# Mutations in a nanobody modelled against a fungal Arf-GAP domain

A helical methionine, touched by all three CDRs of the starting nanobody, marked the site on the target, an Arf-GAP domain-containing protein from Fungi incertae sedis. Around it, the helix and nearby loops presented a mixture of aliphatic, histidine and charged side chains. All structures and outcomes described here were computed, and none was tested by experiment.

Target sequence: MSERQSKSVQDRHERMLNEIVKQPGNEHCADCGSKNPRWASYSLGVFLCIRCAGIHRKMGTHISKVKSITMDQWTSEQIEVSSAK

Starting nanobody (VHH, 116 residues): QVQLVESGGGLVQPRGSLRLSCAASGFTSSILAMSWYRQAPGKEREMVSTIFLRTRYTNYSDSVKGRFTISRDNAKNTVYLHMNSLKPEDTAVYYCNAHSESENPWGQGTQVTVSS

Predicted structure:
Amino acid sequence: MSERQSKSVQDRHERMLNEIVKQPGNEHCADCGSKNPRWASYSLGVFLCIRCAGIHRKMGTHISKVKSITMDQWTSEQIEVSSAK
Amino acid sequence: QVQLVESGGGLVQPRGSLRLSCAASGFTSSILAMSWYRQAPGKEREMVSTIFLRTRYTNYSDSVKGRFTISRDNAKNTVYLHMNSLKPEDTAVYYCNAHSESENPWGQGTQVTVSS
């Protein structure tokens, strides 16, 4: 995992995730259907609203690994998992 | 009243098969996922498999991949664990666990014993 992404890399990754989430099939939470999800499971490759992401977090990382699109740092590999859908 | 009821456990020979069932009732919010866990004597409870009910995405522990399949009944909040190629190390009490917004209950468990 990268501890030291440059600011420009972080900004680029956030823009990529924002474009991915706008694609058909990603604009609604995979679990509940809420519009404009701002979280994702980077292990499952799905986008989630904050409420459902919280439930995933309680399940444990052995089931689902979640990050915020805007508040967490993403690796290129994690972005690829989320874009492969 | 929120309930999970496991069934289908029993004694089986190595390389045999069993199907476990978990029926959920009494939930006040939608169940997002259901999991099977197991616990052998003297060991910690471990996740076996999870199914996400809307997406049908499934997850398995490495120790059961290729041998166990989790599935759901389309009309009910019931999930199944199809266990094939059973080994003595699969002997455990199997527990069902459900994940909803407001409830995260466990069943009482069903014993699976694979004779050596």
């Amino acid at each position: 995992m990268s501890e030291r992404q440059s600011k420009s890399v972080q900004d680029r990754h956030e823009r990529m995730l924002n474009e991915i989430v706008k694609q058909p099939g990603n604009e609604h939470c995979a679990d509940c259907g809420s519009k404009n999800p701002r979280w994702a499971s980077y292990s499952l490759g799905v986008f989630l609203c904050i409420r459902c992401a919280g439930i995933h977090r309680k399940m444990g990382t052995h089931i689902s690994k979640v990050k915020s699109i805007t508040m967490d740092q993403w690796t290129s590999e994690q972005i690829e998992v989320s874009s492969a859908k | 009243q929120v309930q999970l009821v496991e069934s289908g456990g029993g004694l089986v020979q190595p390389r045999g098969s069993l199907r476990l069932s978990c029926a959920a009732s009494g939930f006040t919010s939608s169940i997002l996922a259901m999991s099977w866990y197991r616990q052998a004597p003297g060991k910690e409870r471990e996740m076996v498999s999870t199914i996400f009910l809307r997406t049908r995405y499934t997850n398995y522990s490495d120790s059961v991949k290729g041998r166990f399949t989790i599935s759901r009944d389309n009309a009910k909040n019931t999930v199944y664990l199809h266990m094939n190629s059973l080994k003595p190390e699969d002997t455990a009490v199997y527990y069902c666990n459900a994940h909803s917004e407001s409830e995260n209950p466990w069943g009482q468990g069903t014993q699976v014993t694979v004779s050596s």

Residues were numbered sequentially along each chain, without an antibody numbering scheme. In the starting model, binder F52 in CDR2 lay against target L44, H56, M59 and I63, while binder A33 and H99 also met the methionine, M59. Framework residues reached the target loop carrying H62 and I63, and binder E101 formed a salt bridge with target R51. Each variant was made from the best design so far and compared with it.

## L32N+F52V

Of the starting design and the L32N+F52V variant, the better predicted binder was by far the starting design. Binder L32 in CDR1 had touched target D31, C52 and I55, and F52 had covered the patch around target M59. The variant could not be placed reliably. Loss of nonpolar surface was a plausible cause, although neither mutation was isolated.

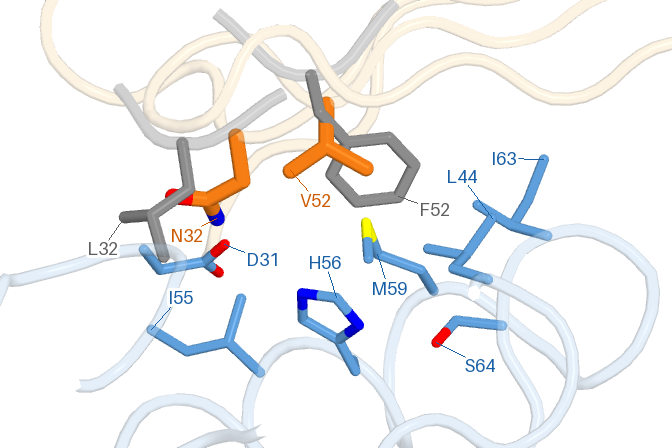
L32N+F52V near target D31, I55 and M59, with old side chains gray, new ones orange and target residues blue. In every panel, a dashed line is a polar contact in that particular model; the description keeps to bonds found in a majority of the models.

## T50Q+F52E

The T50Q+F52E variant lost a great deal of predicted affinity. Both original CDR2 residues had rested against target I63, and no dependable binding mode emerged without them. A carboxylate probably suited this largely nonpolar patch poorly, and the longer glutamine may have added crowding.

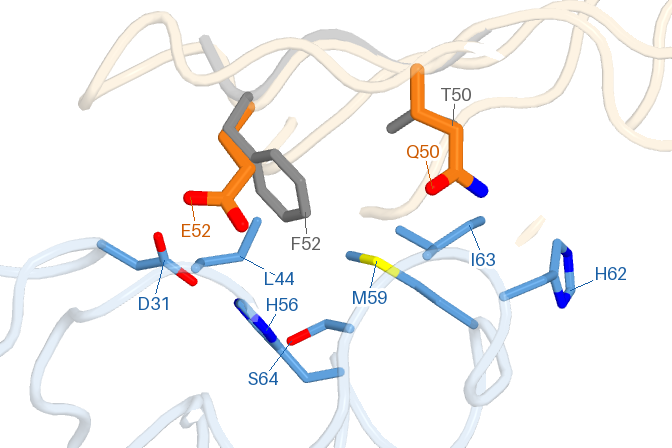
T50Q+F52E laid onto the earlier pose, with target L44, H56, M59 and I63.

## L32V

Predicted affinity for the L32V variant went up, and the mutation was carried forward. Valine kept this CDR1 position against target D31 and I55 but no longer reached C52. Elsewhere, binder N59 lost its hydrogen bond to the target H62 backbone. These losses did not explain the gain, though the shorter side chain may have fitted more easily beside the helix.

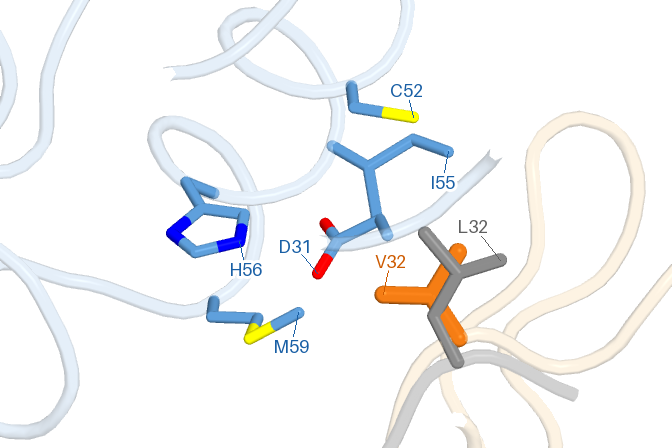
L32V beside target D31, C52 and I55.

## F52I+R54V

For F52I+R54V, predicted binding was much lower. In the best design so far, binder R54 in CDR2 hydrogen-bonded to the target C29 backbone and lay along target D31 and C32. The variant removed both that donor and the F52 ring, and its placement became uncertain. Either loss could have been responsible.

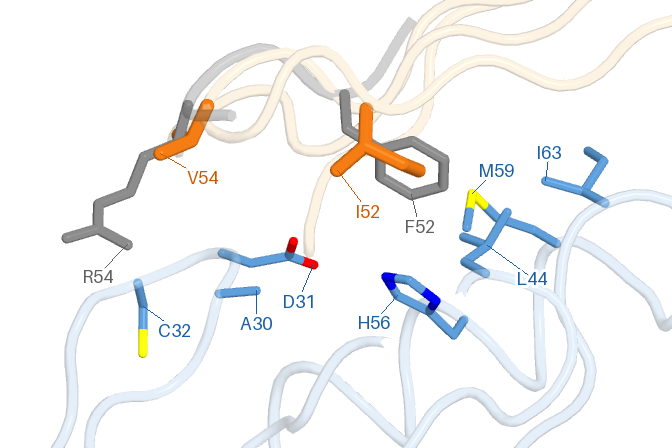
F52I+R54V with target D31, C32, L44 and M59.

## V32L+A33Y

Between the best design so far and the V32L+A33Y variant, the prediction strongly favored the former. Binder V32 had contacted target D31 and I55, and A33 had sat against target M59, but the variant had no credible pose. Because leucine had been accommodated in the starting design, the likelier problem was a tyrosine too bulky for the space beside the methionine.

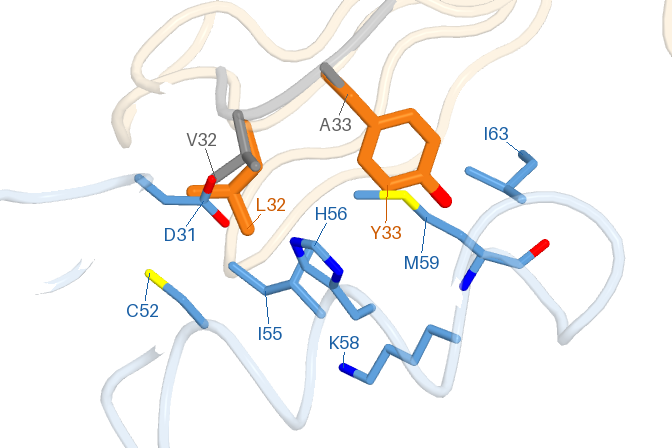
V32L+A33Y laid onto the earlier pose, with target D31, I55 and M59.

## F52R+E101Q

The F52R+E101Q variant roughly kept its predicted affinity and was not adopted. It docked differently, however. Binder R52 left the patch that phenylalanine had occupied and hydrogen-bonded to target N26 and the G45 backbone. In CDR3, E101 had touched target I55, whereas Q101 made backbone-to-backbone hydrogen bonds with target A30 and G33. The tie therefore gave no evidence that arginine suited the original patch.

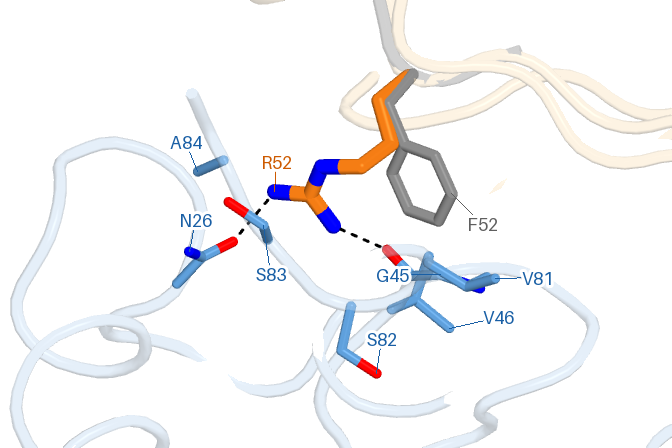
F52R with the old binder laid onto the new pose, near target N26 and G45.

## R54L

Predicted affinity for the R54L variant went down. Leucine still lay against target D31, but the contact with target C32 and the hydrogen bond to the C29 backbone were gone. Binder N59 regained its bond to the target H62 backbone, which apparently did not make up for the looser hold on the loop around D31.

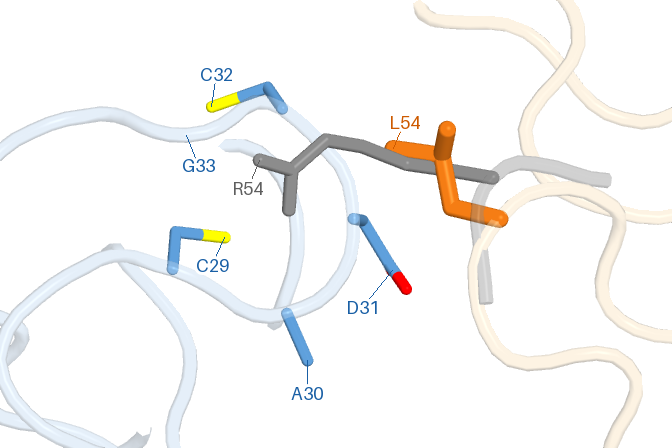
R54L beside target C29, D31 and C32.

## R54Y

For R54Y, modelled binding was lower. Like leucine, tyrosine retained only target D31 among the arginine's partners, and binder V32 also lost touch with that residue. In this background, arginine's ability to reach a backbone carbonyl seemed more useful than aliphatic or aromatic bulk.

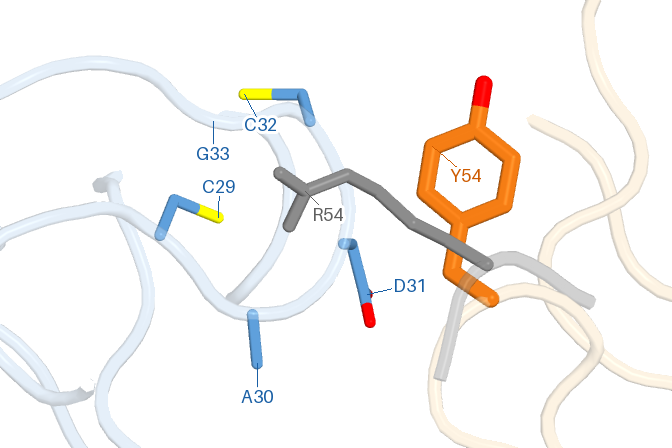
R54Y against target residues C29 to G33.

## V32L+N104S

Of the best design so far and the V32L+N104S variant, the better predicted binder was the former. Leucine restored the contact with target C52, while CDR3 position 104 had no lasting contact as either asparagine or serine. Together with the isolated L32V result, this pointed to leucine as the likely liability, despite its longer reach.

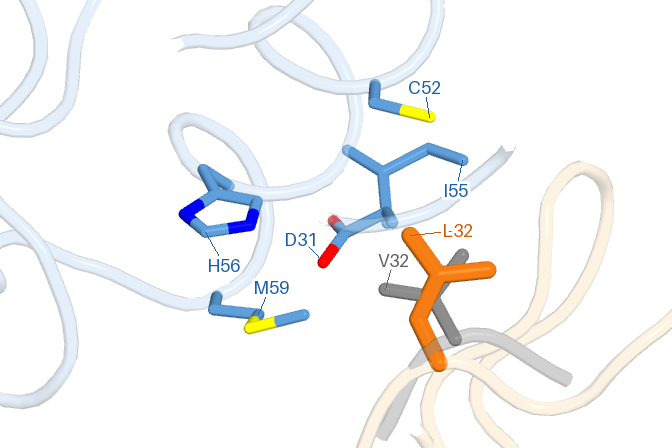
V32L near target D31, C52 and I55.

## T55I+S100D

The T55I+S100D variant gained predicted affinity, and both mutations were carried forward. In CDR2, threonine had touched only target A30, whereas isoleucine also reached D31 and the strand residue V46. In CDR3, serine had grazed target I55, and aspartate grazed target K58 as well. Binder Y57 lost contact with target V46, and the N59 hydrogen bond moved from the backbone of target I63 to that of H62. Added nonpolar packing seemed the likelier benefit, although attraction between aspartate and lysine could have contributed.

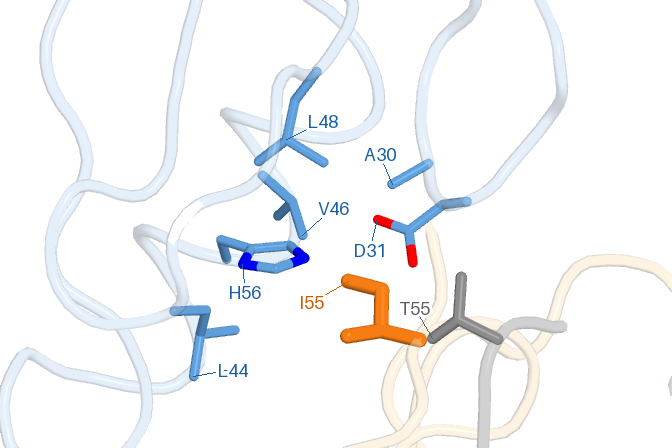
T55I with target A30, D31 and V46.

## F52Q+Y57W

Predicted affinity for the F52Q+Y57W variant fell sharply. Binder F52 and Y57, both in CDR2, had shared target L44, and the variant settled into no trustworthy pose. A flexible amide was probably a poor substitute for the phenyl ring, though the larger tryptophan could also have interfered.

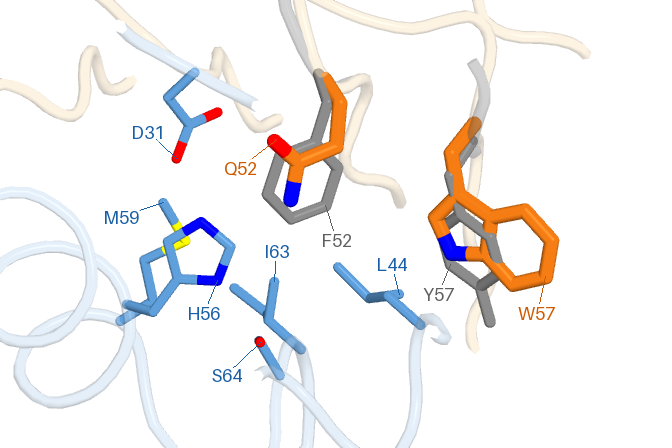
F52Q+Y57W laid onto the earlier pose, with target L44, H56, M59 and I63.

## V32L+A33L

For V32L+A33L, computed binding was far lower. Binder V32 and A33 both touched target M59 in the best design so far, and enlarging them left the complex poorly defined. As with tyrosine, the result suggested little spare room at position 33, although both tests also included V32L.

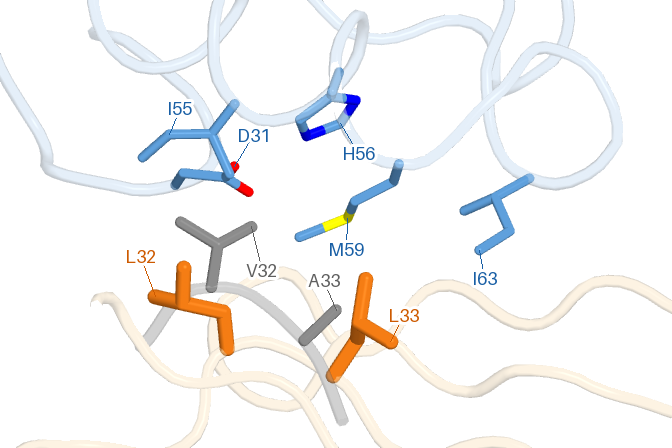
V32L+A33L beside target D31, I55 and M59.

## D100M

Between the best design so far and the D100M variant, neither was clearly the better predicted binder, so aspartate stayed. Methionine skimmed target I55, as aspartate had, and lost the faint contact with target K58. The charge at this CDR3 position thus seemed to matter little, which indirectly supported T55I as the source of the earlier gain.

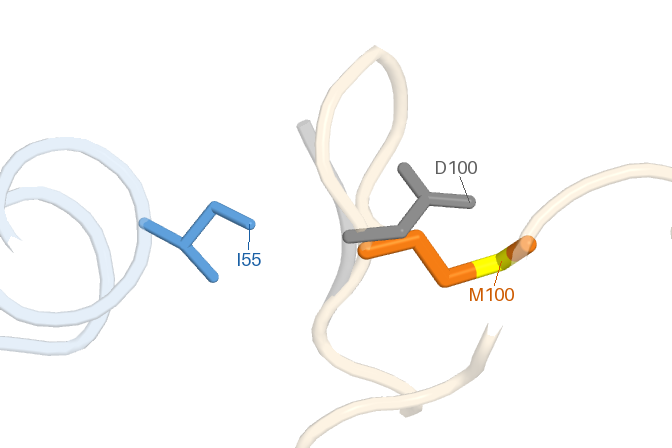
D100M next to target I55.

## I55V

The I55V variant of the binder lost predicted affinity. Valine kept target A30 and V46 but fell short of D31. Threonine, similar in size, had also missed that residue, suggesting that the extra carbon of isoleucine helped fill the space between the target's loop and strand.

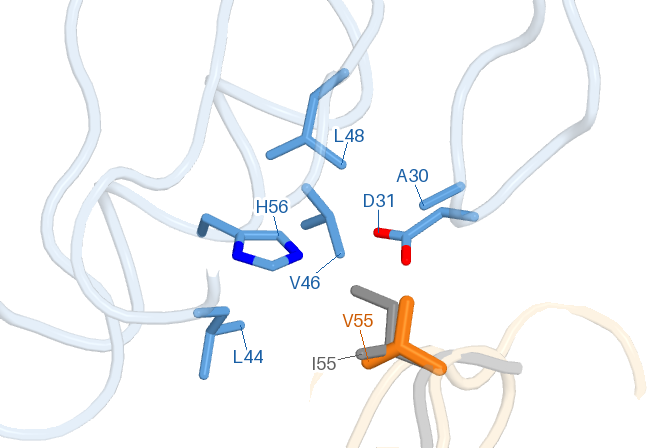
Binder I55V with target A30, D31 and V46.

## N59W

Predicted affinity for the N59W variant rose greatly, and the mutation was carried forward. Asparagine at this CDR2 position had hydrogen-bonded to the target H62 backbone. Tryptophan gave up that bond and lay against target H62 and I63. Its broad indole ring probably buried more of this loop, outweighing a hydrogen bond that had come and gone among earlier variants.

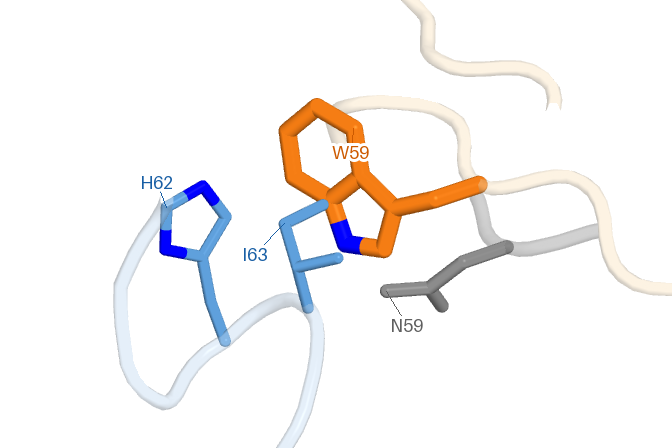
N59W beside target H62 and I63.

## R54Y

For R54Y, now in the design carrying W59, predicted binding was about steady, and arginine was retained. Tyrosine preserved packing against target D31 but lost the hydrogen bond to its backbone. The same mutation had been costly when arginine reached target C29 and C32, so the value of arginine apparently depended on the surrounding design.

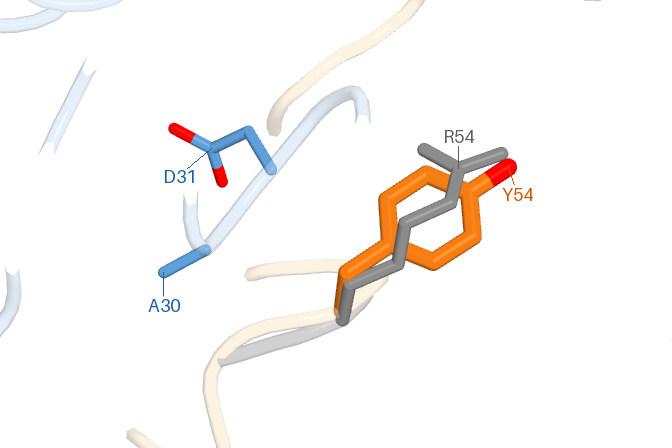
R54Y near target A30 and D31.

## T50A+F52I

Of the best design so far and the T50A+F52I variant, the former was predicted to bind better. Binder T50 had been seated on target I63, and F52 on L44, H56, M59 and I63, whereas their smaller replacements only brushed the surface. Binder I55 also lost target D31, and binder E101 lost target I55. The pair probably underfilled the center of the interface, suggesting that nonpolar character alone was insufficient there.

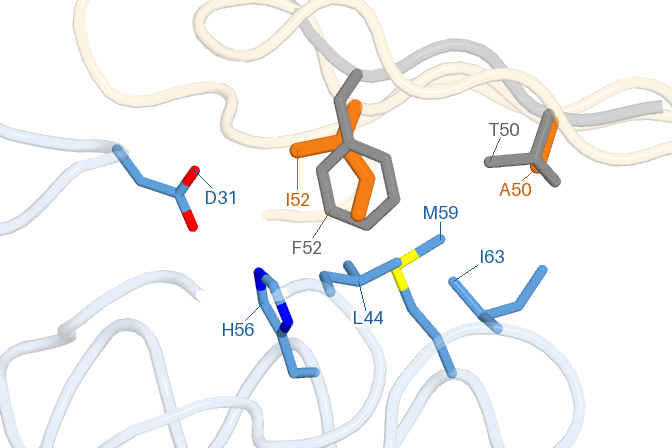
T50A+F52I with target L44, H56, M59 and I63.

## R54Q+Y57S

The R54Q+Y57S variant kept about the same predicted affinity and was not carried forward. Glutamine stayed against target D31 without the backbone hydrogen bond, and serine made only glancing contact with target L44, where tyrosine had packed. Both original CDR2 side chains appeared dispensable in this background, although offsetting effects could not be excluded.

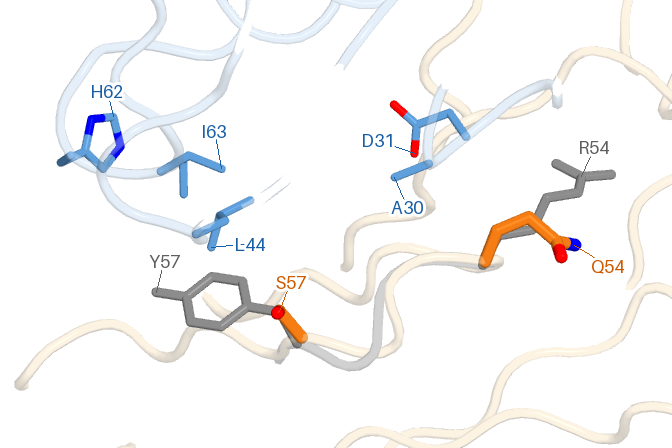
R54Q+Y57S near target D31 and L44.

## R54N

Predicted affinity for the R54N variant stayed about the same, and arginine remained. Asparagine reproduced both the packing against target D31 and the hydrogen bond to its backbone. Neither length nor positive charge seemed necessary here, despite the nearby aspartate.

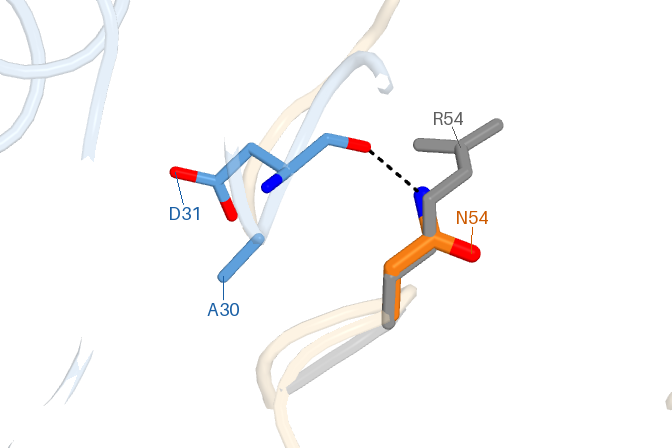
R54N beside target A30 and D31.

## L32V+T55I+N59W+S100D

The best design overall combined L32V+T55I+N59W+S100D. It was predicted to bind far better than the starting nanobody, and its interface was modelled with confidence.

Final sequence: QVQLVESGGGLVQPRGSLRLSCAASGFTSSIVAMSWYRQAPGKEREMVSTIFLRIRYTWYSDSVKGRFTISRDNAKNTVYLHMNSLKPEDTAVYYCNAHDESENPWGQGTQVTVSS

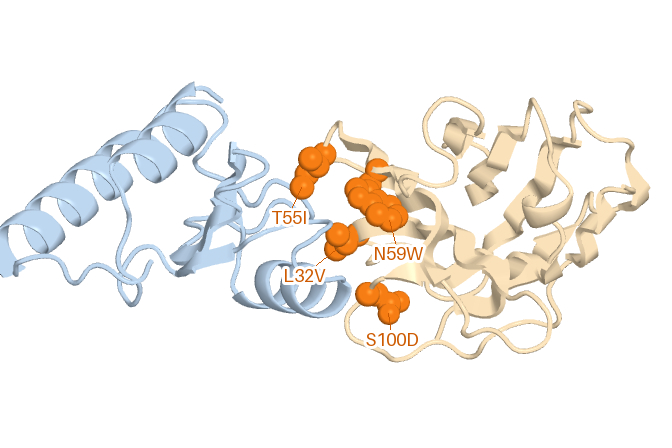
The whole final complex, with the target pale blue, the binder pale orange and side chains that differ from the start as orange spheres.

## What the predictions favored

The predictions favored close nonpolar packing, supplied mainly by CDR2. The preferred binder had phenylalanine at position 52 against target L44, H56, M59 and I63, tryptophan at 59 across target H62 and I63, and isoleucine at 55 spanning target A30, D31 and V46. Every variant that replaced F52 fared worse or docked differently, although each carried a second mutation. Binder M47 and T50 added packing around target I63.

Beside the target helix, CDR1 did best with compact side chains, valine at 32 and alanine at 33. In CDR3, H99 met target M59, E101 lay against target R51 and I55, and E103 formed a salt bridge with target K58, but none of these was tested alone. Binder position 100 was tolerant, as were 54 and 57 in the final background, while arginine at 54 was never bettered.

The changes to avoid, by these predictions, were added bulk at binder positions 32 and 33, smaller or polar replacements for the ring at 52, and a shorter side chain at 55.